Interface edits in an antibody Fv designed against an ArsR family regulator

The target is a bacterial DNA-binding transcriptional regulator of the ArsR family. Its modelled binding site spans helices and neighbouring strands and loops, and mixes charged, polar and nonpolar residues.

Target sequence: MTSSEERAGQDAEARADAFFHALADRTRRDILRRVLAGEHSVSTLAERYDMSFAAVQKHVAVLERAGLLTKRRVGRQALATGDVEAVRSMSAMLTELEGIWRGRVARMDDLLAEPSGPAAITEETTTAAPTTEKD

Starting Fv: VH: QVQLVQSGAEVKKPGASVKVSCKGSGYTFTDYIMHWVRQAPGQRLEWIGEIFPGEGGAKYNQKFKGRVTLTVDISASTAYMELSSLRSEDTAVYYCARGSNKIEFGQIDIWGQGTLVTVSS VL: DVVMTQSPLSLPVTPGEPASISCRSSQSLLDFDGGTFFNWYLQKPGQSPQLLIYGASNRASGVPDRFSGSGSGTDFTLKISRVEAEDVGVYYCMQELLKPLTFGQGTKVEIK

Predicted starting complex, target first:
């Protein structure tokens, strides 16, 4: 009902866009696996890849902006560590998408359970299906 | 002002080694990648390698595998390139150059004045 | 190695006239986010290289607006809208996406 809920929804979509953009790259997925398993400097990460040091730094920056890793300074080094809570948040988004499909299946089950055979043909049966909270 | 000042010209015999220094000033030395590039007479610029002084990691062009070592002295804000087993084709001007960390692409932006290394038989 | 091929290799110019230099890479230089790890440098006589253009199209600080860069992927162009005497020297393209970093052959621009 409020503008705050609309803005929160738009902010959640922006976060999802950043997350999926960051993980659309196989190098960034490999980097994320490594920093979830342990702390790494950009120099250590760069040992794994043929790309320039600058290109690796950019990959790390994209993951950091998406909230998928954080860096902390230890002396002169910046050590990257994966953010498991960000990964869990993204897993929850994927679960939500599946839930939309599951809700559709549940409404179809309700339609098929009704005693009239032709009711599956009418949109009124679909739209007039009891508003169940168990979609 | 950001500056990179290199050591002076060197004349070497084949088989010797050379160590070129590059002192950075006017910026935080440990925050920027340092590159080494050379240019033989009449040839294109050729990348030798890069080092991140804050972390000490170095990467090399495989063409120089086993002959080049990049190091830094953080307290002196100085990078070094040592090239061993010198050959006449190593005669070139050697540059240090800074990779900018302020721009997303990490481009080489500031170059030293160059150090002529002459290898004569 | 990514091969960078410049054309022309020699470019005599008359001051006040436009100039154009092409560079082609042997593989795409688009980064994973659509940016480009491609730069132009000018090496004036007796000097070290100086950055002109980064990211294919962005002028470096202090570079006059008569210089412009364009292109993406594999084909890149540097244009000088009106050549001045201080623009003589050798122009190099360079890629910074993959190791080893590689430069073009150079284009020598000189007053005819």
């Amino acid at each position: 009902m409020t503008s705050s809920e609309e803005r929160a929804g738009q902010d959640a979509e922006a976060r999802a866009d950043a997350f999926f953009h960051a993980l659309a790259d196989r190098t960034r997925r490999d980097i994320l696996r490594r920093v979830l398993a342990g702390e790494h400097s950009v120099s250590t990460l760069a040992e794994r890849y043929d790309m320039s040091f600058a290109a690796v730094q950019k990959h790390v920056a994209v993951l950091e902006r998406a909230g998928l890793l954080t860096k902390r300074r230890v002396g002169r080094q910046a050590l990257a560590t994966g953010d498991v809570e960000a990964v869990r948040s993204m897993s929850a988004m994927l679960t939500e998408l599946e839930g939309i499909w599951r809700g559709r299946v549940a409404r179809m089950d309700d339609l098929l359970a009704e005693p009239s055979g032709p009711a599956a043909i009418t949109e009124e049966t679909t739209t007039a299906a009891p508003t169940t909270e168990k979609d | 002002q950001v500056q990179l000042v290199q050591s002076g010209a060197e004349v070497k015999k084949p088989g010797a080694s050379v160590k070129v220094s590059c002192k950075g000033s006017g910026y935080t030395f440990t925050d920027y990648i340092m590159h080494w590039v050379r240019q033989a007479p009449g040839q294109r610029l050729e990348w030798i390698g890069e080092i991140f002084p804050g972390e000490g990691g170095a990467k090399y062009n495989q063409k120089f595998k086993g002959r080049v070592t990049l190091t830094v002295d953080i307290s002196a804000s100085t990078a070094y390139m040592e090239l061993s087993s010198l050959r006449s084709e190593d005669t070139a001007v050697y540059y240090c150059a800074r990779g900018s960390n302020k721009i997303e692409f990490g481009q080489i932006d500031i170059w030293g004045q160059g150090t002529l290394v002459t290898v004569s038989s | 190695d990514v091969v960078m091929t410049q054309s022309p290799l020699s470019l005599p110019v008359t001051p006040g006239e436009p100039a154009s230099i092409s560079c082609r890479s042997s593989q795409s230089l688009l980064d994973f986010d659509g940016g480009t790890f491609f730069n132009w440098y000018l090496q004036k006589p007796g000097q070290s290289p100086q950055l002109l253009i980064y990211g294919a199209s962005n002028r470096a600080s202090g570079v006059p607006d008569r210089f412009s860069g364009s292109g993406s992927g594999t084909d890149f162009t540097l244009k000088i809208s009106r050549v001045e005497a201080e623009d003589v020297g050798v122009y190099y393209c360079m890629q910074e996406l993959l190791k080893p970093l590689t430069f073009g052959q150079g284009t020598k621009v000189e007053i005819k």

Numbering runs sequentially along each chain and follows no antibody scheme. All structures and effects on binding are computed predictions, presumably reasonable but not measured. Each round edits the best design so far, the incumbent.

The first round makes light-chain Gly35Asp, and the predicted outcome is a gain of affinity. This CDR-L1 glycine only grazes target Lys58, whereas aspartate forms a salt bridge with it, and light-chain Asp33 gains one too. Added negative charge around the lysine probably explains the gain, and the edit is kept.

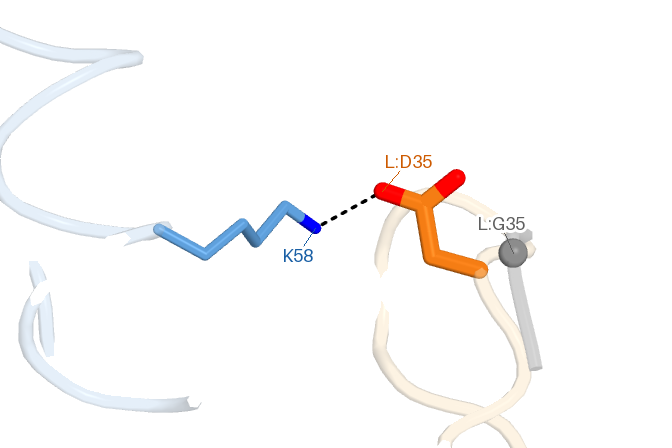
Light-chain Gly35Asp beside target Lys58, with the old residue gray, the new orange and the target blue. Each close-up shows one of several predicted models, with close polar atoms joined by dashes; the text follows the consensus of the predictions, so the two can differ.

The second round combines heavy-chain Glu50Ile, Glu55Asn and Glu104Gln with light-chain Leu101His, and modelling suggests far poorer binding. In the incumbent, heavy-chain Glu50 rests on target Phe53, Glu55 hydrogen-bonds to target Ser41 and the Ser43 backbone, and Glu104 pairs with target Arg65; light-chain Leu101 scarcely reaches target Ser52. The variant cannot be placed reliably, so its contacts are unknown, and no single edit can be blamed. All four are discarded.

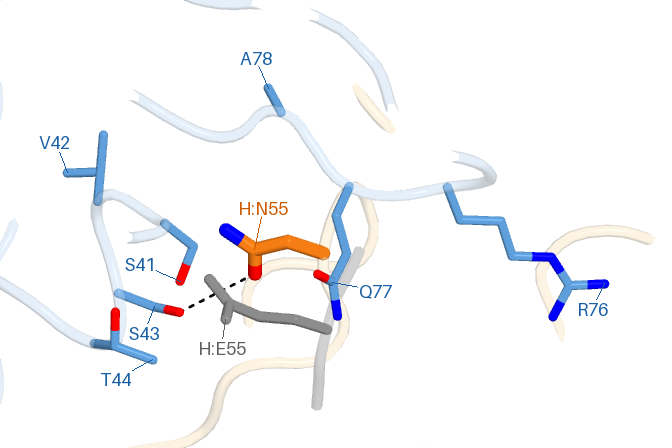
Heavy-chain Glu55Asn near target Ser41, Ser43 and Gln77.

Computed against the incumbent, light-chain Phe32Ser is positive for binding. The CDR-L1 phenylalanine lies against target Ala24 and Asp25; serine stays in contact with Asp25 and adds a hydrogen bond to it. A hydroxyl plausibly suits this acidic neighbour better than a nonpolar ring does, and the serine is carried forward.

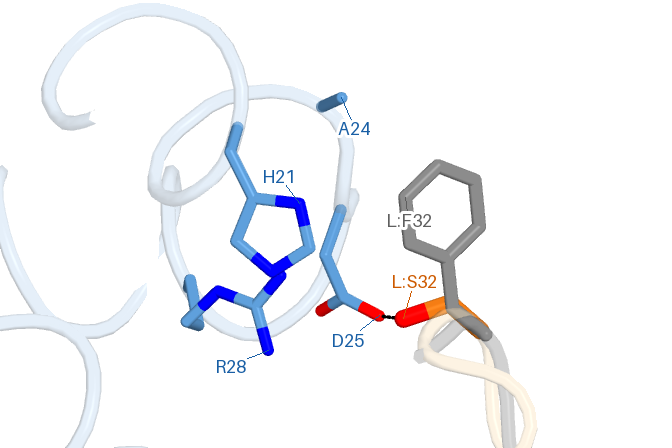
Light-chain Phe32Ser with target His21, Ala24, Asp25 and Arg28.

As a result of heavy-chain Phe52Asp, predicted affinity is gained. This CDR-H2 position trades packing against target Phe53 for a hydrogen bond to target Ser43, and the pose shifts. Heavy-chain Asp31 gains a salt bridge to target Arg73, and heavy-chain Ser100 meets target Phe53 as heavy-chain Glu50 leaves it. Heavy-chain Glu55 loses its bond to the target Ser43 backbone but settles against target Gln77. The benefit may owe as much to this rearrangement as to the new bond. The edit is kept.

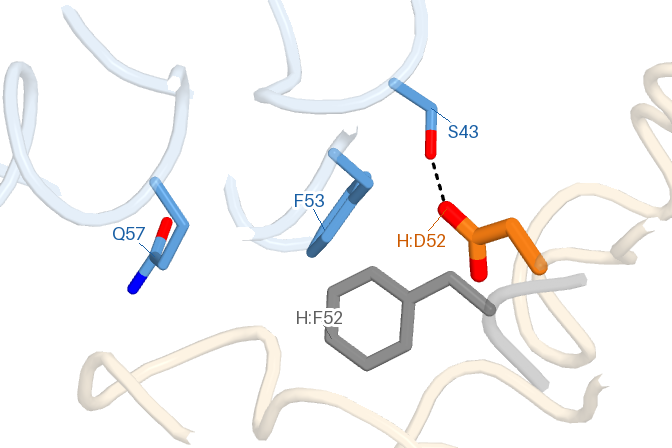
Heavy-chain Phe52Asp with target Ser43, Phe53 and Gln57.

If the binder undergoes heavy-chain Ser100Met, its complex is expected to form less readily. The CDR-H3 serine fits against target Phe53 and Ala54, while methionine merely brushes target Gln57. Nearby, heavy-chain Lys102 and Ile103 lose hydrogen bonds to target Arg76 and Lys71, respectively. The longer side chain seems to disturb the loop's fit, so serine stays.

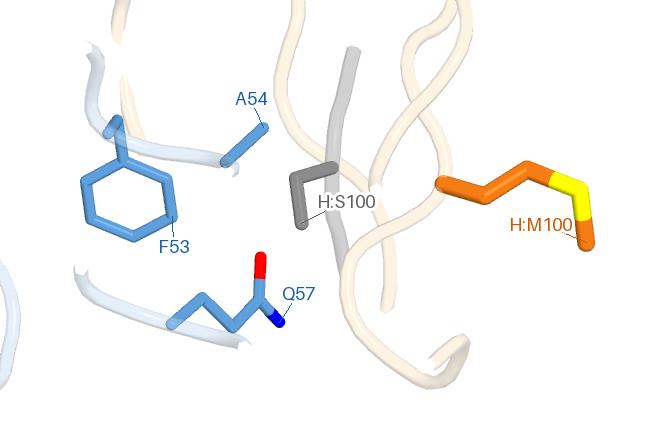
Heavy-chain Ser100Met with target Phe53, Ala54 and Gln57.

For heavy-chain Phe105Met, in the sixth round, the prediction is essentially no change in affinity. Both CDR-H3 side chains lie against target Lys58, with methionine exchanging target Ala54 for Ala61. One nonpolar contact apparently substitutes for another, and the incumbent stands.

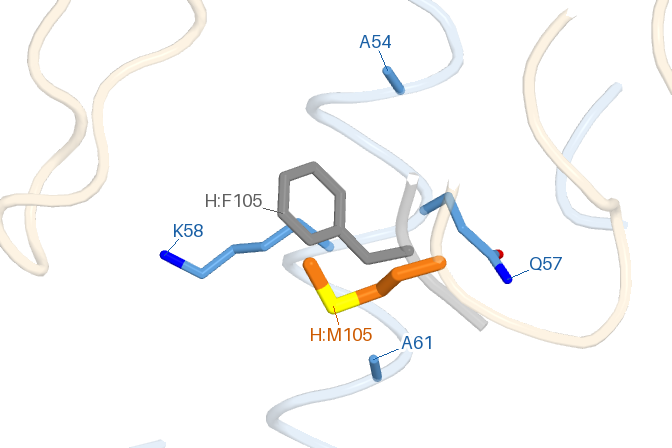
Heavy-chain Phe105Met with target Ala54, Lys58 and Ala61.

Modelling heavy-chain Glu55Asp and Phe105Leu together with light-chain Asp33Pro and Phe37Tyr suggests much poorer binding. On the heavy chain, the shorter Asp55 loses the hydrogen bond to target Ser41, while Leu105 sits much as methionine did. On the light chain, Tyr37 gives up target Ala54, and Pro33 forfeits a hydrogen bond to target His21 and salt bridges to target Arg28 and Lys58. Light-chain Asp31 also swaps its bridge to target Lys58 for a hydrogen bond to target His59. The lost charge pairing is a likely cause, although this round isolates no edit, and none is kept.

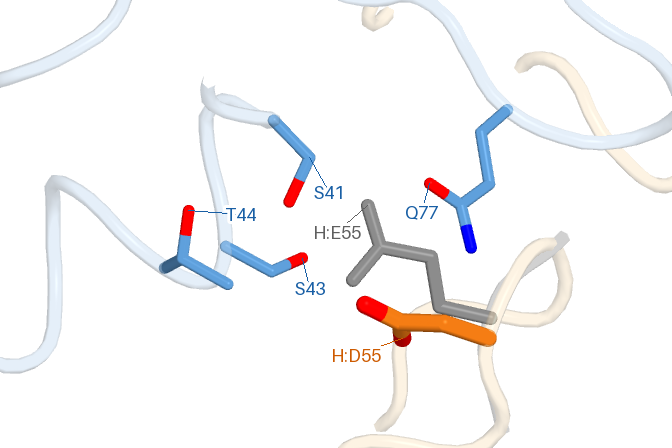
Heavy-chain Glu55Asp with target Ser41, Ser43, Thr44 and Gln77.

Compared with the incumbent, light-chain Glu96Asp leaves computed binding about level. This CDR-L3 residue keeps its backbone hydrogen bond to target Ser52, although the shorter acid no longer reaches target Ala54. That contact appears dispensable, or is offset by light-chain Asp33 settling against target His21. Glutamate is retained.

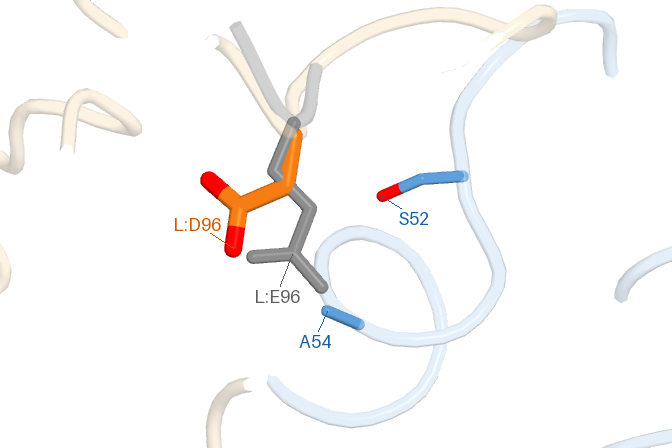
Light-chain Glu96Asp with target Ser52 and Ala54.

With heavy-chain Lys102Met, predicted affinity is neither clearly gained nor lost. Methionine preserves this CDR-H3 position's packing against target Phe53 and its backbone bond to target Lys71, but drops hydrogen bonds to target Gln57 and Arg76. The lysine's aliphatic stretch may therefore matter more than its charge. The edit is not adopted.

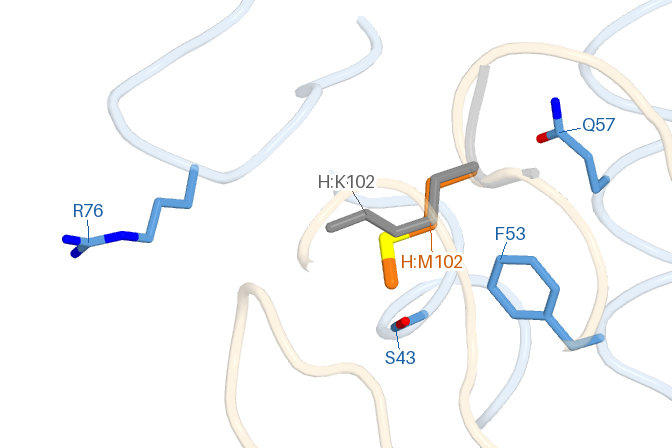
Heavy-chain Lys102Met with target Phe53, Gln57 and Arg76.

When the tenth round introduces heavy-chain Lys59Arg, Ile103Asn and Glu104Thr with light-chain Lys99Arg, the complex is expected to form more readily. Heavy-chain Arg59, in CDR-H2, gives up a salt bridge to target Glu47 but bonds to the target Ser43 backbone and lies along Ser43, Ala46 and Glu47. In CDR-H3, Asn103 keeps a backbone bond to target Gln57 while losing one to target Lys71, and Thr104 gains a backbone bond to that glutamine. Heavy-chain Lys102 releases target Arg76.

Light-chain Arg99, in CDR-L3, retains the lysine's bonds to the target backbone at Ala46 and Asp50 and adds others at Tyr49 and Met51. A guanidinium group can donate to several carbonyls at once, which may help, but the credit belongs to the set. All four edits join the incumbent.

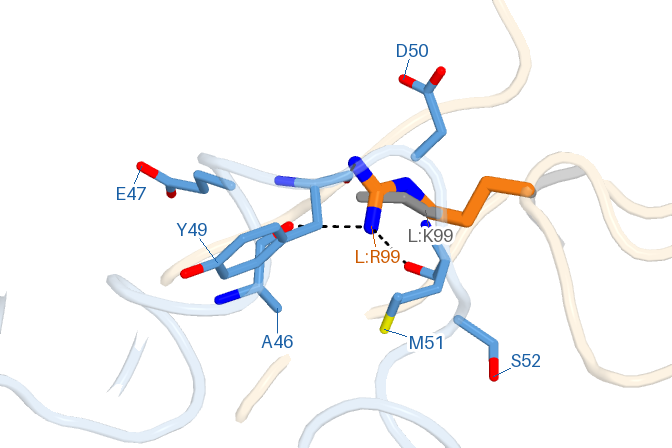
Light-chain Lys99Arg with target Ala46, Tyr49, Asp50 and Met51.

For light-chain Leu97Tyr, the predicted outcome is little change in affinity. Tyrosine adds contact with target Ala55, while the main-chain hydrogen bond between this CDR-L3 position and target Ser52 persists. The position seems to work chiefly through its backbone, and leucine stays.

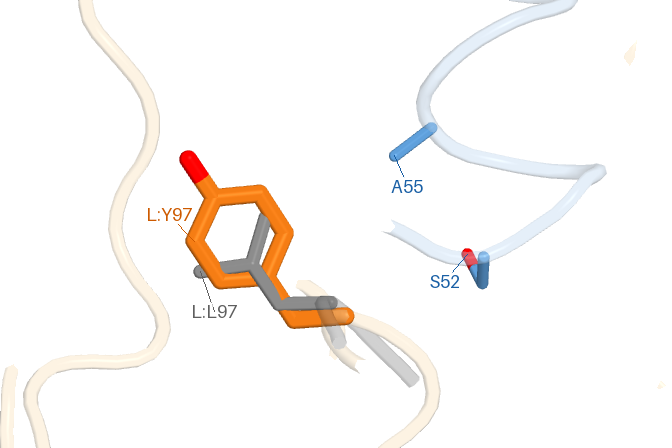
Light-chain Leu97Tyr with target Ser52 and Ala55.

Modelling light-chain Glu96Ile suggests poorer binding. Like aspartate before it, isoleucine keeps the backbone bond to target Ser52 and loses target Ala54, so local contacts do not explain the difference. Farther away, heavy-chain Asp52 loses its bond to target Ser43, and heavy-chain Ser100 and Lys102 leave target Phe53, as heavy-chain Glu55 and Glu50 take up those respective partners. A branched, nonpolar residue may alter how the Fv sits. The edit is dropped.

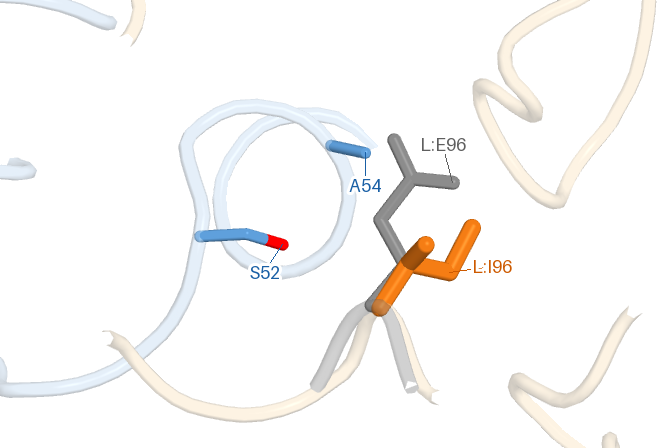
Light-chain Glu96Ile with target Ser52 and Ala54.

Computed against the incumbent, light-chain Asp33Tyr is strongly negative for binding. The ring contacts target His21, Lys58 and Val62, but the aspartate's hydrogen bond to His21 and its salt bridges to target Arg28 and Lys58 vanish. Light-chain Asp31 also loses its bridge to that lysine, as in the proline-containing variant. Packing appears to be a poor substitute for charge here, and aspartate stays.

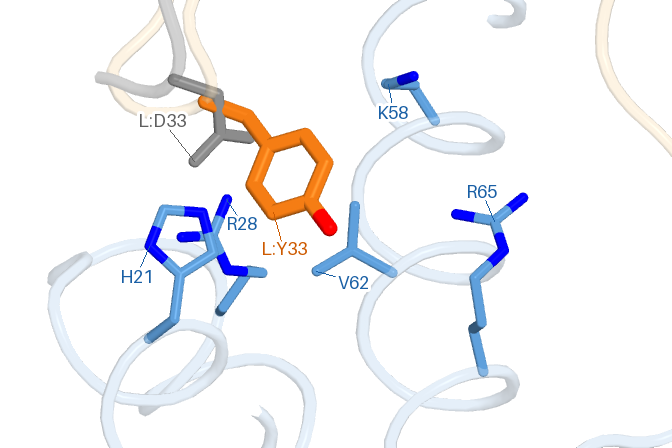
Light-chain Asp33Tyr with target His21, Arg28, Lys58 and Val62.

After heavy-chain Gly54Glu, predicted affinity is about where it was. The CDR-H2 glycine hardly meets target Arg76; glutamate rests against it and forms a salt bridge with target Arg73. Heavy-chain Asp31, however, loses its own bridge to Arg73, so one acid probably just replaces another. The incumbent stands.

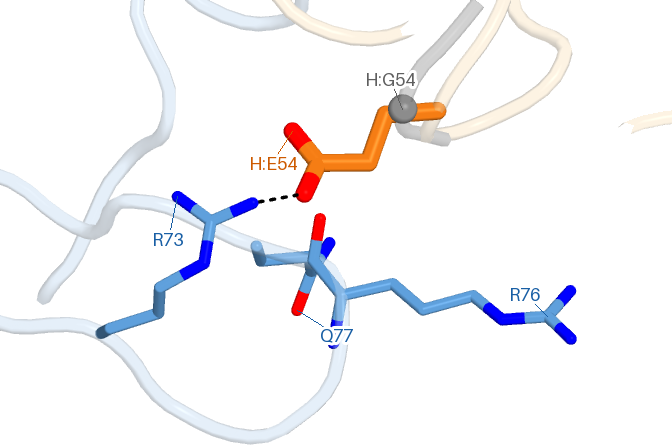
Heavy-chain Gly54Glu with target Arg73, Arg76 and Gln77.

The best design overall is the product of the tenth round, carrying heavy-chain Phe52Asp, Lys59Arg, Ile103Asn and Glu104Thr and light-chain Phe32Ser, Gly35Asp and Lys99Arg. It is predicted to bind far better than the starting Fv, with moderate confidence in the modelled interface.

Final Fv: VH: QVQLVQSGAEVKKPGASVKVSCKGSGYTFTDYIMHWVRQAPGQRLEWIGEIDPGEGGARYNQKFKGRVTLTVDISASTAYMELSSLRSEDTAVYYCARGSNKNTFGQIDIWGQGTLVTVSS VL: DVVMTQSPLSLPVTPGEPASISCRSSQSLLDSDGDTFFNWYLQKPGQSPQLLIYGASNRASGVPDRFSGSGSGTDFTLKISRVEAEDVGVYYCMQELLRPLTFGQGTKVEIK

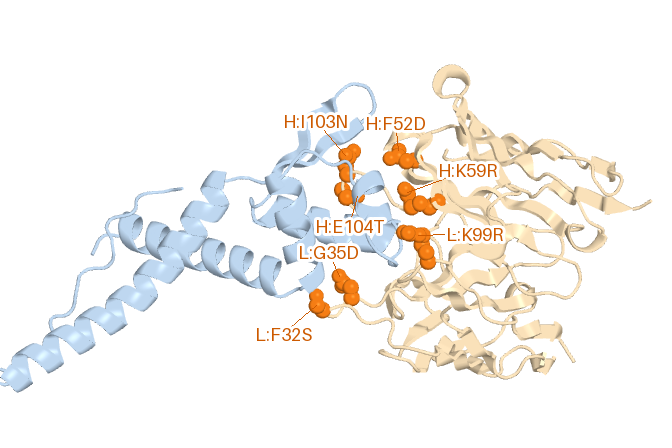
The final complex, with the target pale blue, the binder pale orange and side chains that differ from the start as orange spheres.

Against this target, the predictions most clearly favor an acidic CDR-L1. Light-chain Asp31, Asp33 and Asp35 surround target Lys58, with Asp33 also engaging target His21 and Arg28, and the small, polar light-chain Ser32 meets target Asp25. They also favor heavy-chain Asp52 beside target Ser43 and a small residue at heavy-chain 100 against target Phe53. Arginines at heavy-chain 59 and light-chain 99 bond to the target backbone, though their support comes only from a combined round.

Light-chain 96 accepts either acid, heavy-chain 102 and 105 tolerate methionine, and light-chain 97 tolerates tyrosine. The predictions advise against removing the charge at light-chain 33, placing isoleucine at light-chain 96 or adding bulk at heavy-chain 100, and they offer little for a new salt bridge that displaces an existing one.